Scientist: The target is a ketohydroxyglutarate aldolase from Weeksellaceae: MDAIIKTIETYPIIPIYYHDDPGKCIEALERSYLAGIRVFEFVNRGEKSQENFKKLIDYRNTYAKEMILGIGTIMSKVQAGAFIGLDADFLVSPVVLPEIAMVAEAHNKIWIPGAMTPTEIALGSNLGAKMIKIFPASVVGTSFLKGIKPLFPHLKFMVTGGIASEAEVIKNWLTAGASAVGLGEALLKQLQNPEEFHKLISQFIL

The starting binder is this nanobody: QVQLVESGGGLVQAEGSLRLSCLVSGDLFRTSEVGWYRQAPGKQREFVARILAGGSTSYADSVRGRFTISKDNSKKTLYLQMGSLQPEDTAVYYCRLFYLRSYWGQGTQVTVSS

The two are predicted to dock like this:
């Protein structure tokens, strides 16, 4: 369990990706891995999510064995159970729900709930979360994280939403106290120039 | 450690065919992205085709339908079958392996006469 959080801290740039086409999913995963990504978040979005996630896990186990592969947008215990059954390495929710926390704990899975307020952060912590996702990061800003982190010195934070894939932007979030940065829409741009993506990634590997 | 050696280039008439080969040393061939790029005189190097470890292929629009990329993991060899060649395909063709960075071959000249 702590090994996953340690890996997230070591490789703090985390692509977040969904596509209905399984070939595009595998391409995104593999090209991210070849550029140096070691933590990847697929998204439970649409009817192909479970099918394509299983294909990503199978691909990871054959060709990208060091990739930590998680699933986002987990909104219920049923969804949590389904993706745990597909061997998800970690779960991410946009919400703080006890039913999801309970299922994750029962299966010894890392669960990363989303929050925008101190109350939600506290609820996630009380449910056993060790890492909280701040989303949308561009709405709350680095000042929010700087202010909130001293109140929760035992928690780790992942920030996602509207973050440009630029070294200074990422550095500002990490300096503000983030342990990881999620890249959604910026991923496809970065994959167009994978050498530059690797240079970006390598600046932040611990 | 990774070395790439291209072969199979030469002079060919328009509408002709060539098969390029690239022998790759080291342990990365099976699990890396491998592909072909080309550079015509006075132009920037451009993407031609690539193949991922699982076999998925991608092609530049200018060669789609005419070129076929393939690989043989047991021989550590990447291939480019080029058909329906035109004078604008004249270039130095480079083999590339990508894992964290690009590894390039020395290139092989393809010249298509009209």

With residues numbered sequentially along each chain, not by an antibody scheme, how does it sit?

Colleague: All structures and binding effects here are predicted, not measured. The nanobody lies across a mostly helical surface. Its Glu33 (CDR1) and Arg50 (CDR2) form salt bridges with target Arg31 and Glu27, respectively. CDR2 also meets target Glu30 and Tyr63, while CDR3 covers the patch around target Leu34, Ala35, Pro194, Glu195 and His198.

Scientist: Take Ala53→Gly/Gly54→Phe/Phe98→Leu/Leu100→Ile. Ala53 rests on target Tyr63 and hydrogen-bonds to Glu30 through its backbone, Gly54 skims that area, and Phe98 and Leu100 cover the Leu34 patch. Does this variant lose affinity?

Colleague: Yes, predicted affinity falls sharply, and no reliable pose emerges. With both loops altered, no single mutation can be blamed.

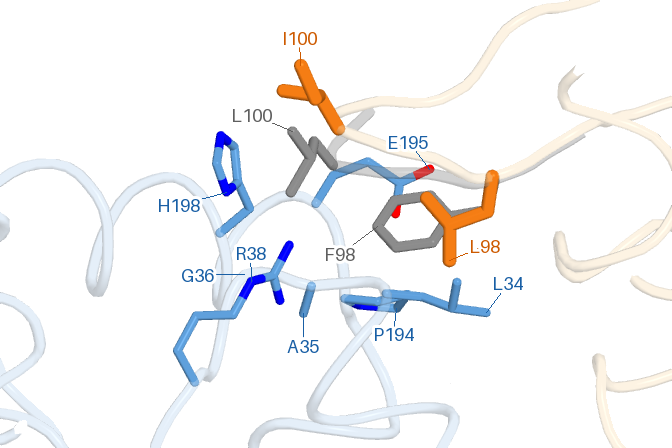
Phe98→Leu/Leu100→Ile overlaid on the parent's pose near target Leu34, Pro194 and His198, with old side chains gray, new ones orange and target residues blue. In every panel, a dashed line is a polar contact in that particular model; the discussion ignores those that don't recur across predictions.

Scientist: Ser58 in CDR2 only grazes target Glu27. How is binding affected by Ser58→Asn?

Colleague: Very negatively, in the prediction, which finds no dependable placement. So faint a contact hardly explains that, though the larger amide may fit poorly.

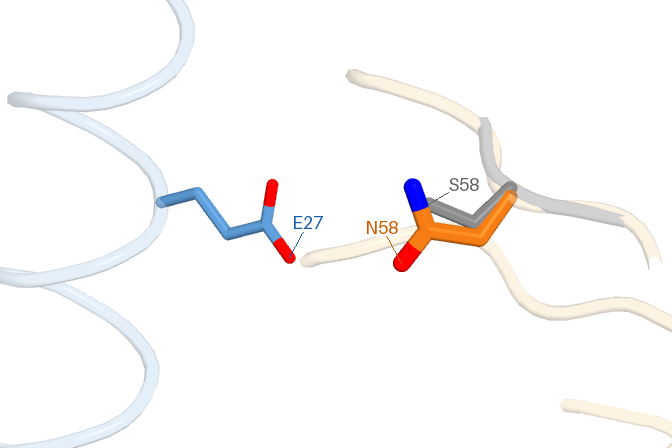
Ser58→Asn overlaid on the parent's pose near target Glu27.

Scientist: Consider Arg50→Ser/Leu52→Ala/Ala53→Asn/Leu100→Tyr. The old CDR2 residues engage target Glu27, Glu30 and Tyr63, and Leu100 touches His198 and pairs backbones with Leu34. Is the change favourable?

Colleague: No, it is predicted to be highly unfavourable, leaving the pose uncertain. Removing a salt bridge while reshaping several packing residues may be too disruptive.

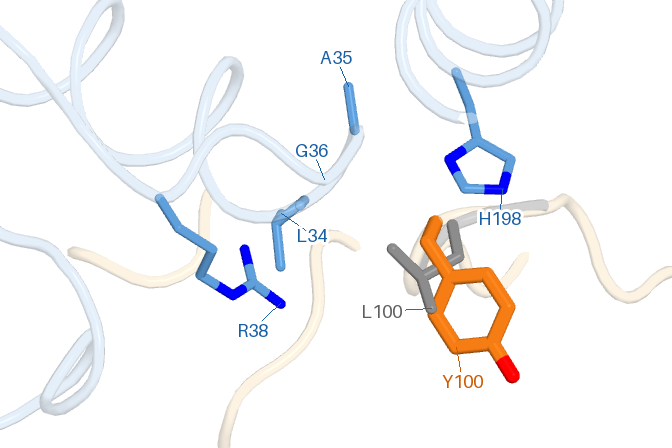
Leu100→Tyr overlaid on the parent's pose near target Leu34, Arg38 and His198.

Scientist: Arg96 in CDR3 brushes target Pro194. True or false: Arg96→Lys costs some binding.

Colleague: False; predicted binding is about the same. Lysine makes no lasting contact, while binder Arg50 settles against target Arg31. This peripheral position probably accepts either positive residue. The parent sequence stays.

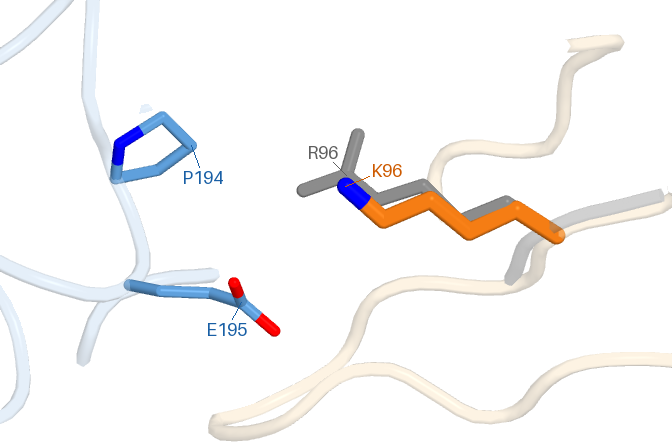
Arg96→Lys near target Pro194 and Glu195.

Scientist: Now Thr31→Asn/Leu52→Gly/Gly54→Ala/Arg101→Lys. Leu52 lies against target Glu27 and Glu30, Thr31 and Gly54 lightly touch the Tyr63 area, and Arg101 has no steady contact. How does binding shift, if at all?

Colleague: It shifts upward in the prediction, and this becomes the parent sequence. Asn31 packs against target Tyr63, and Ala54 against Tyr59 and Tyr63. Gly52 just reaches Glu30, Lys101 just reaches Glu195, and binder Arg50 loses its salt bridge. Better coverage of the tyrosines may outweigh the lost contacts, but the four mutations share the credit.

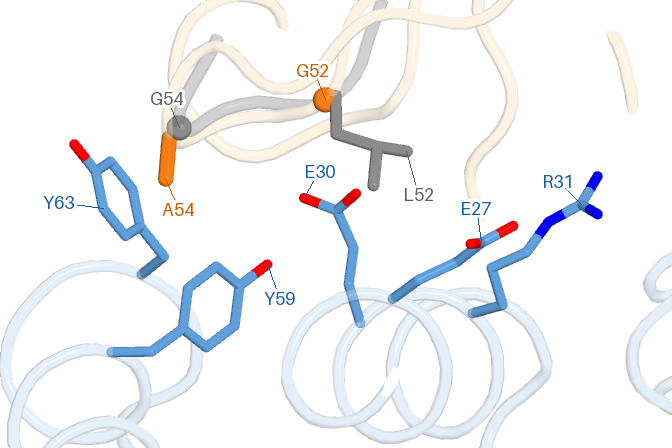
Gly54→Ala/Leu52→Gly near target Glu27, Glu30, Tyr59 and Tyr63.

Scientist: Tyr99 in CDR3 lies on target Leu34 and hydrogen-bonds to Arg38. Does Tyr99→His bind more tightly than the parent sequence?

Colleague: No, less tightly, as modelled. Histidine keeps Leu34 but loses the hydrogen bond, probably because it is shorter. Binder Asn31 also leaves Tyr63, although Arg50 gains a salt bridge with target Glu30.

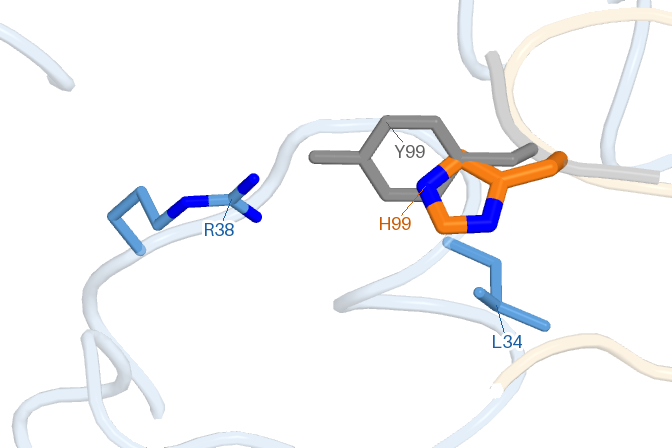
Tyr99→His near target Leu34 and Arg38.

Scientist: Ser58 now has no steady contact with the target. Does the Ser58→Ala variant lose affinity?

Colleague: No, it gains predicted affinity and becomes the parent sequence. Alanine makes no contact either, but binder Arg50 regains its bridge to target Glu27 and packs against Arg31. The effect seems indirect: given the asparagine result, a small side chain here may help Arg50 settle.

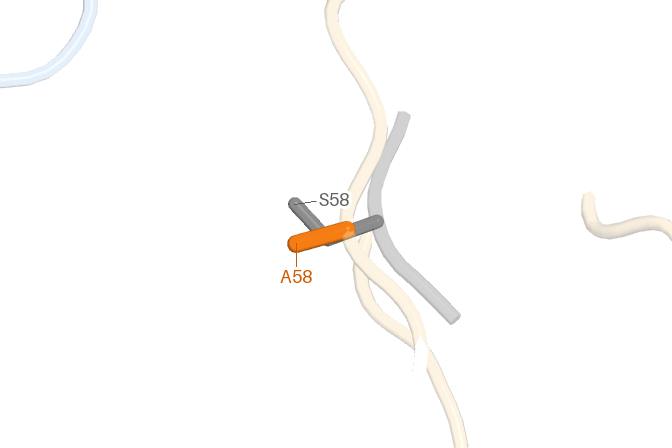
Ser58→Ala, with no target residue close enough to be drawn.

Scientist: Arg50 makes that bridge, but also sits near the like charge of target Arg31. How is binding affected by Arg50→Ala?

Colleague: Predicted binding suffers badly, with no convincing pose. The arginine's reach and charge apparently outweigh any repulsion. Since an earlier variant improved without the bridge, its bulk may matter too.

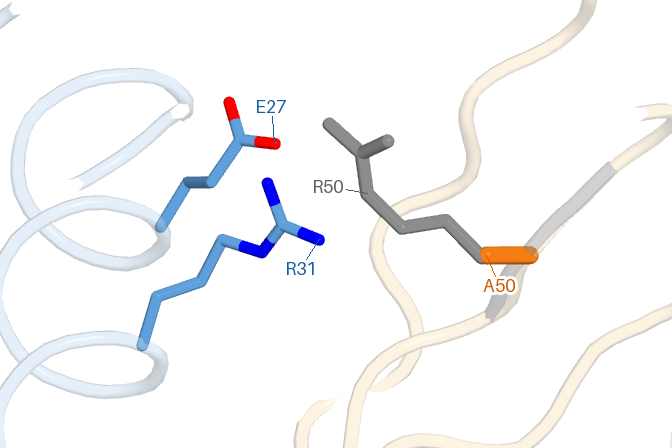
Arg50→Ala overlaid on the parent's pose near target Glu27 and Arg31.

Scientist: Lys101 in CDR3 is at the fringe of target Glu195. Is Lys101→Glu a favourable change?

Colleague: No, it is predicted to be unfavourable. The contact remains marginal, and binder Asn31 comes off target Tyr63. Repulsion between the two glutamates could contribute.

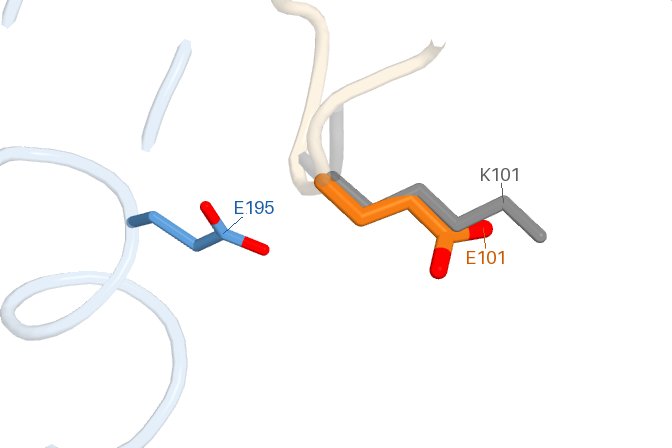
Lys101→Glu near target Glu195.

Scientist: Ser56 in CDR2 makes no consistent contact. True or false: Ser56→Arg costs some binding.

Colleague: True; much of the predicted binding is lost, along with any clear pose. Despite the target's nearby glutamates, a long, charged side chain may be hard to accommodate beside this helix.

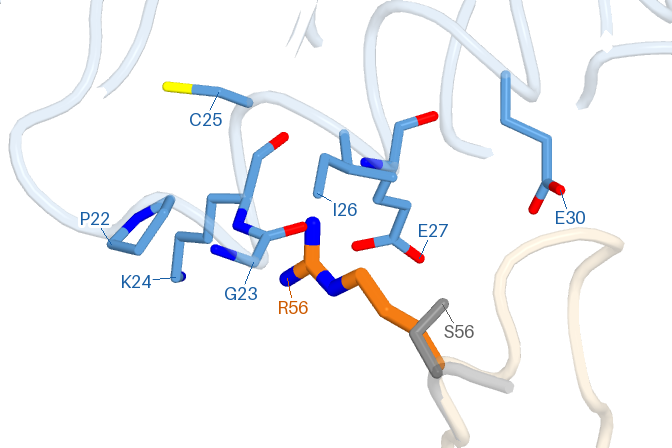
Ser56→Arg overlaid on the parent's pose near target Gly23, Ile26, Glu27 and Glu30.

Scientist: Take Ala54→Leu/Ser56→Asn/Phe98→Leu/Leu100→Phe. Ala54 touches the two target tyrosines, Ser56 is free, and Phe98 and Leu100 cover the Leu34 patch. Which way does binding shift, if any?

Colleague: Steeply downward, by prediction, and the binder has no settled position. Crowding at 54 or a poorer CDR3 fit is plausible, but this variant cannot separate them.

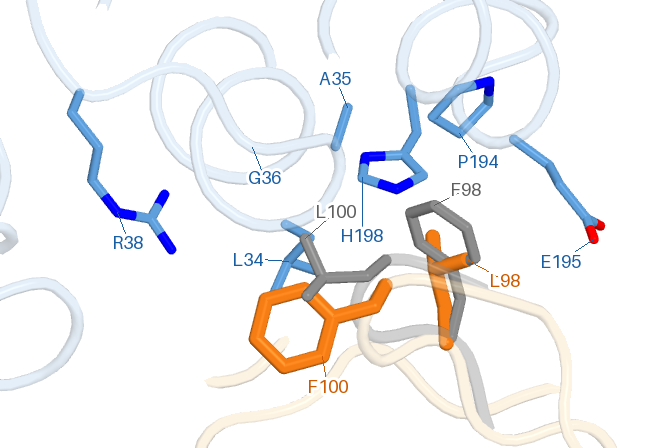
Leu100→Phe/Phe98→Leu overlaid on the parent's pose near target Leu34, Pro194 and His198.

Scientist: Lys101→Arg restores the starting residue where lysine grazes target Glu195. Does it bind more tightly than the parent sequence?

Colleague: No, it is expected to bind less tightly. Arginine grazes Glu195 too, so the contacts don't explain it. Lysine outperforms both arginine and glutamate, so charge alone cannot be the reason.

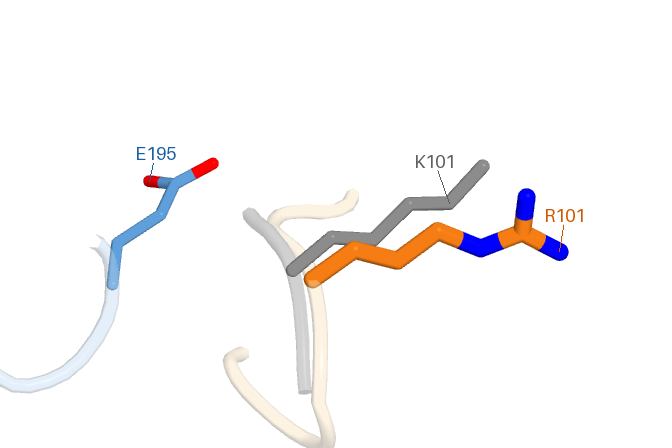
Lys101→Arg near target Glu195.

Scientist: Consider Val34→Leu/Gly52→Leu/Phe98→Tyr/Tyr99→Phe. Val34 in CDR1 has no steady contact, Gly52 skims target Glu30, Phe98 spans Leu34, Ala35, Pro194 and Glu195, and Tyr99 meets Leu34 and Arg38. Does this variant lose affinity?

Colleague: Yes, the predicted loss is large, despite added contacts. Leu52 packs on target Glu27 and Glu30, Tyr98 adds a hydrogen bond to Pro194's backbone, and Phe99 touches Tyr33 and Leu34. However, the Arg38 hydrogen bond disappears, and binder Arg50 stops packing on Arg31. Those losses may matter, as might the bulkier residue at binder position 34, which still makes no contact.

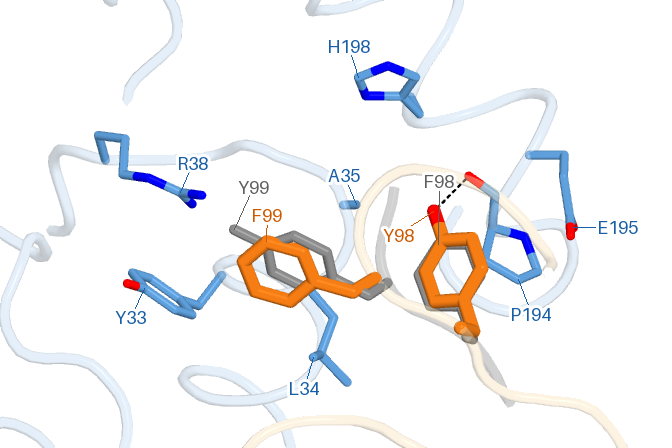
Phe98→Tyr/Tyr99→Phe near target Tyr33, Leu34, Arg38 and Pro194.

Scientist: Ser56 still has no steady partner on the target. How is binding affected by Ser56→Ile?

Colleague: Positively, in the prediction, and this is the new parent sequence. Isoleucine packs against target Ile26. A compact hydrophobic side chain probably buries that nonpolar surface in a way that neither serine nor arginine can.

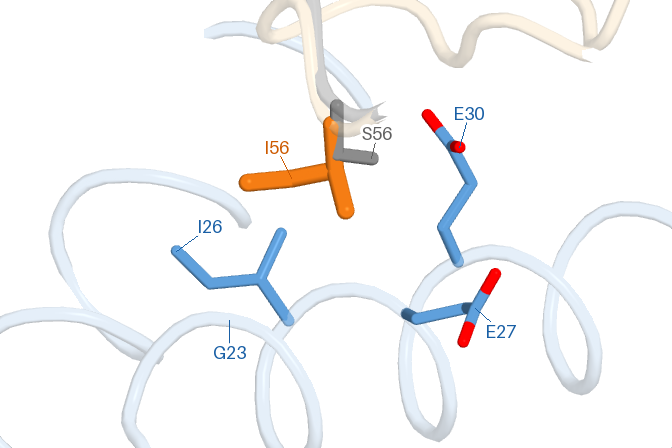
Ser56→Ile near target Gly23, Ile26, Glu27 and Glu30.

Scientist: Now Gly52→Ala/Phe98→Ile/Leu100→Ile/Ser102→Asp. Gly52 is beside target Glu30, Phe98 and Leu100 cover the Leu34 patch, and Ser102 hydrogen-bonds to Glu195 through backbone and side chain. Is this favourable?

Colleague: No, it is computed to be very unfavourable, with no trustworthy pose. Aspartate could repel Glu195, and the branched isoleucines may pack poorly, though neither effect is isolated.

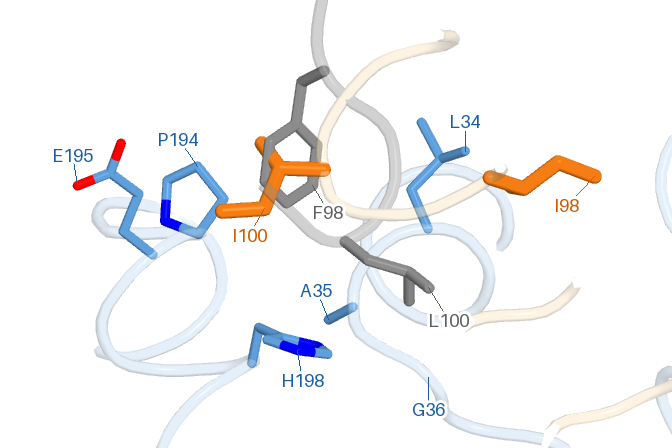
Leu100→Ile/Phe98→Ile near target Leu34, Ala35, Pro194 and His198.

Scientist: Ala54 nestles against target Tyr59 and Tyr63. True or false: Ala54→Phe costs some binding.

Colleague: True; predicted binding drops heavily, and the pose becomes unreliable. There seems to be room for a methyl group but not a ring, which fits the poor results of the combined variants carrying phenylalanine or leucine here.

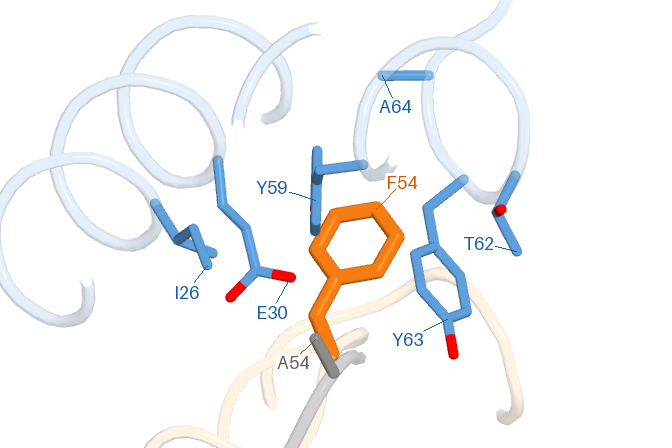
Ala54→Phe overlaid on the parent's pose near target Tyr59, Thr62 and Tyr63.

Scientist: Which design is best overall?

Colleague: The one carrying Thr31→Asn/Leu52→Gly/Gly54→Ala/Ser56→Ile/Ser58→Ala/Arg101→Lys, which has a confidently modelled interface and is predicted to bind far better than the start: QVQLVESGGGLVQAEGSLRLSCLVSGDLFRNSEVGWYRQAPGKQREFVARIGAAGITAYADSVRGRFTISKDNSKKTLYLQMGSLQPEDTAVYYCRLFYLKSYWGQGTQVTVSS

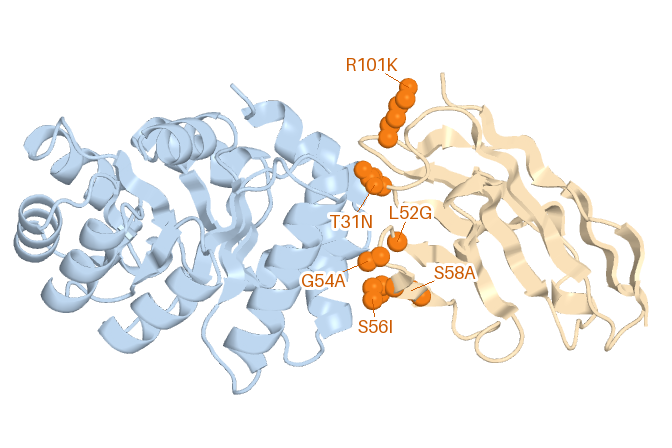
The whole final complex, with the target pale blue, the binder pale orange and side chains that differ from the start as orange spheres.

Scientist: So what does this target want from a binder?

Colleague: The predictions favour hydrophobic packing around a few charged contacts. Binder Arg50 pairs with target Glu27, and binder Glu33 with target Arg31, although Glu33 is untested. Binder Arg30, Asn31, Ala53 and Ala54 gather around target Tyr63, while Ile56 covers target Ile26. Alanine suits 54 and 58, and glycine is accommodated at 52.

In CDR3, they favour keeping Phe98, Tyr99 and Leu100 over the target's Leu34 patch, Ser102 bonded to target Glu195, and lysine at 101. The evidence for 98, 100 and 102 comes only from combined mutations, and Tyr99's hydrogen bond to Arg38 is absent from the final model. The predictions argue against removing Arg50, and against bulk at 54, arginine at 56, asparagine at 58, histidine at 99, and glutamate or arginine at 101.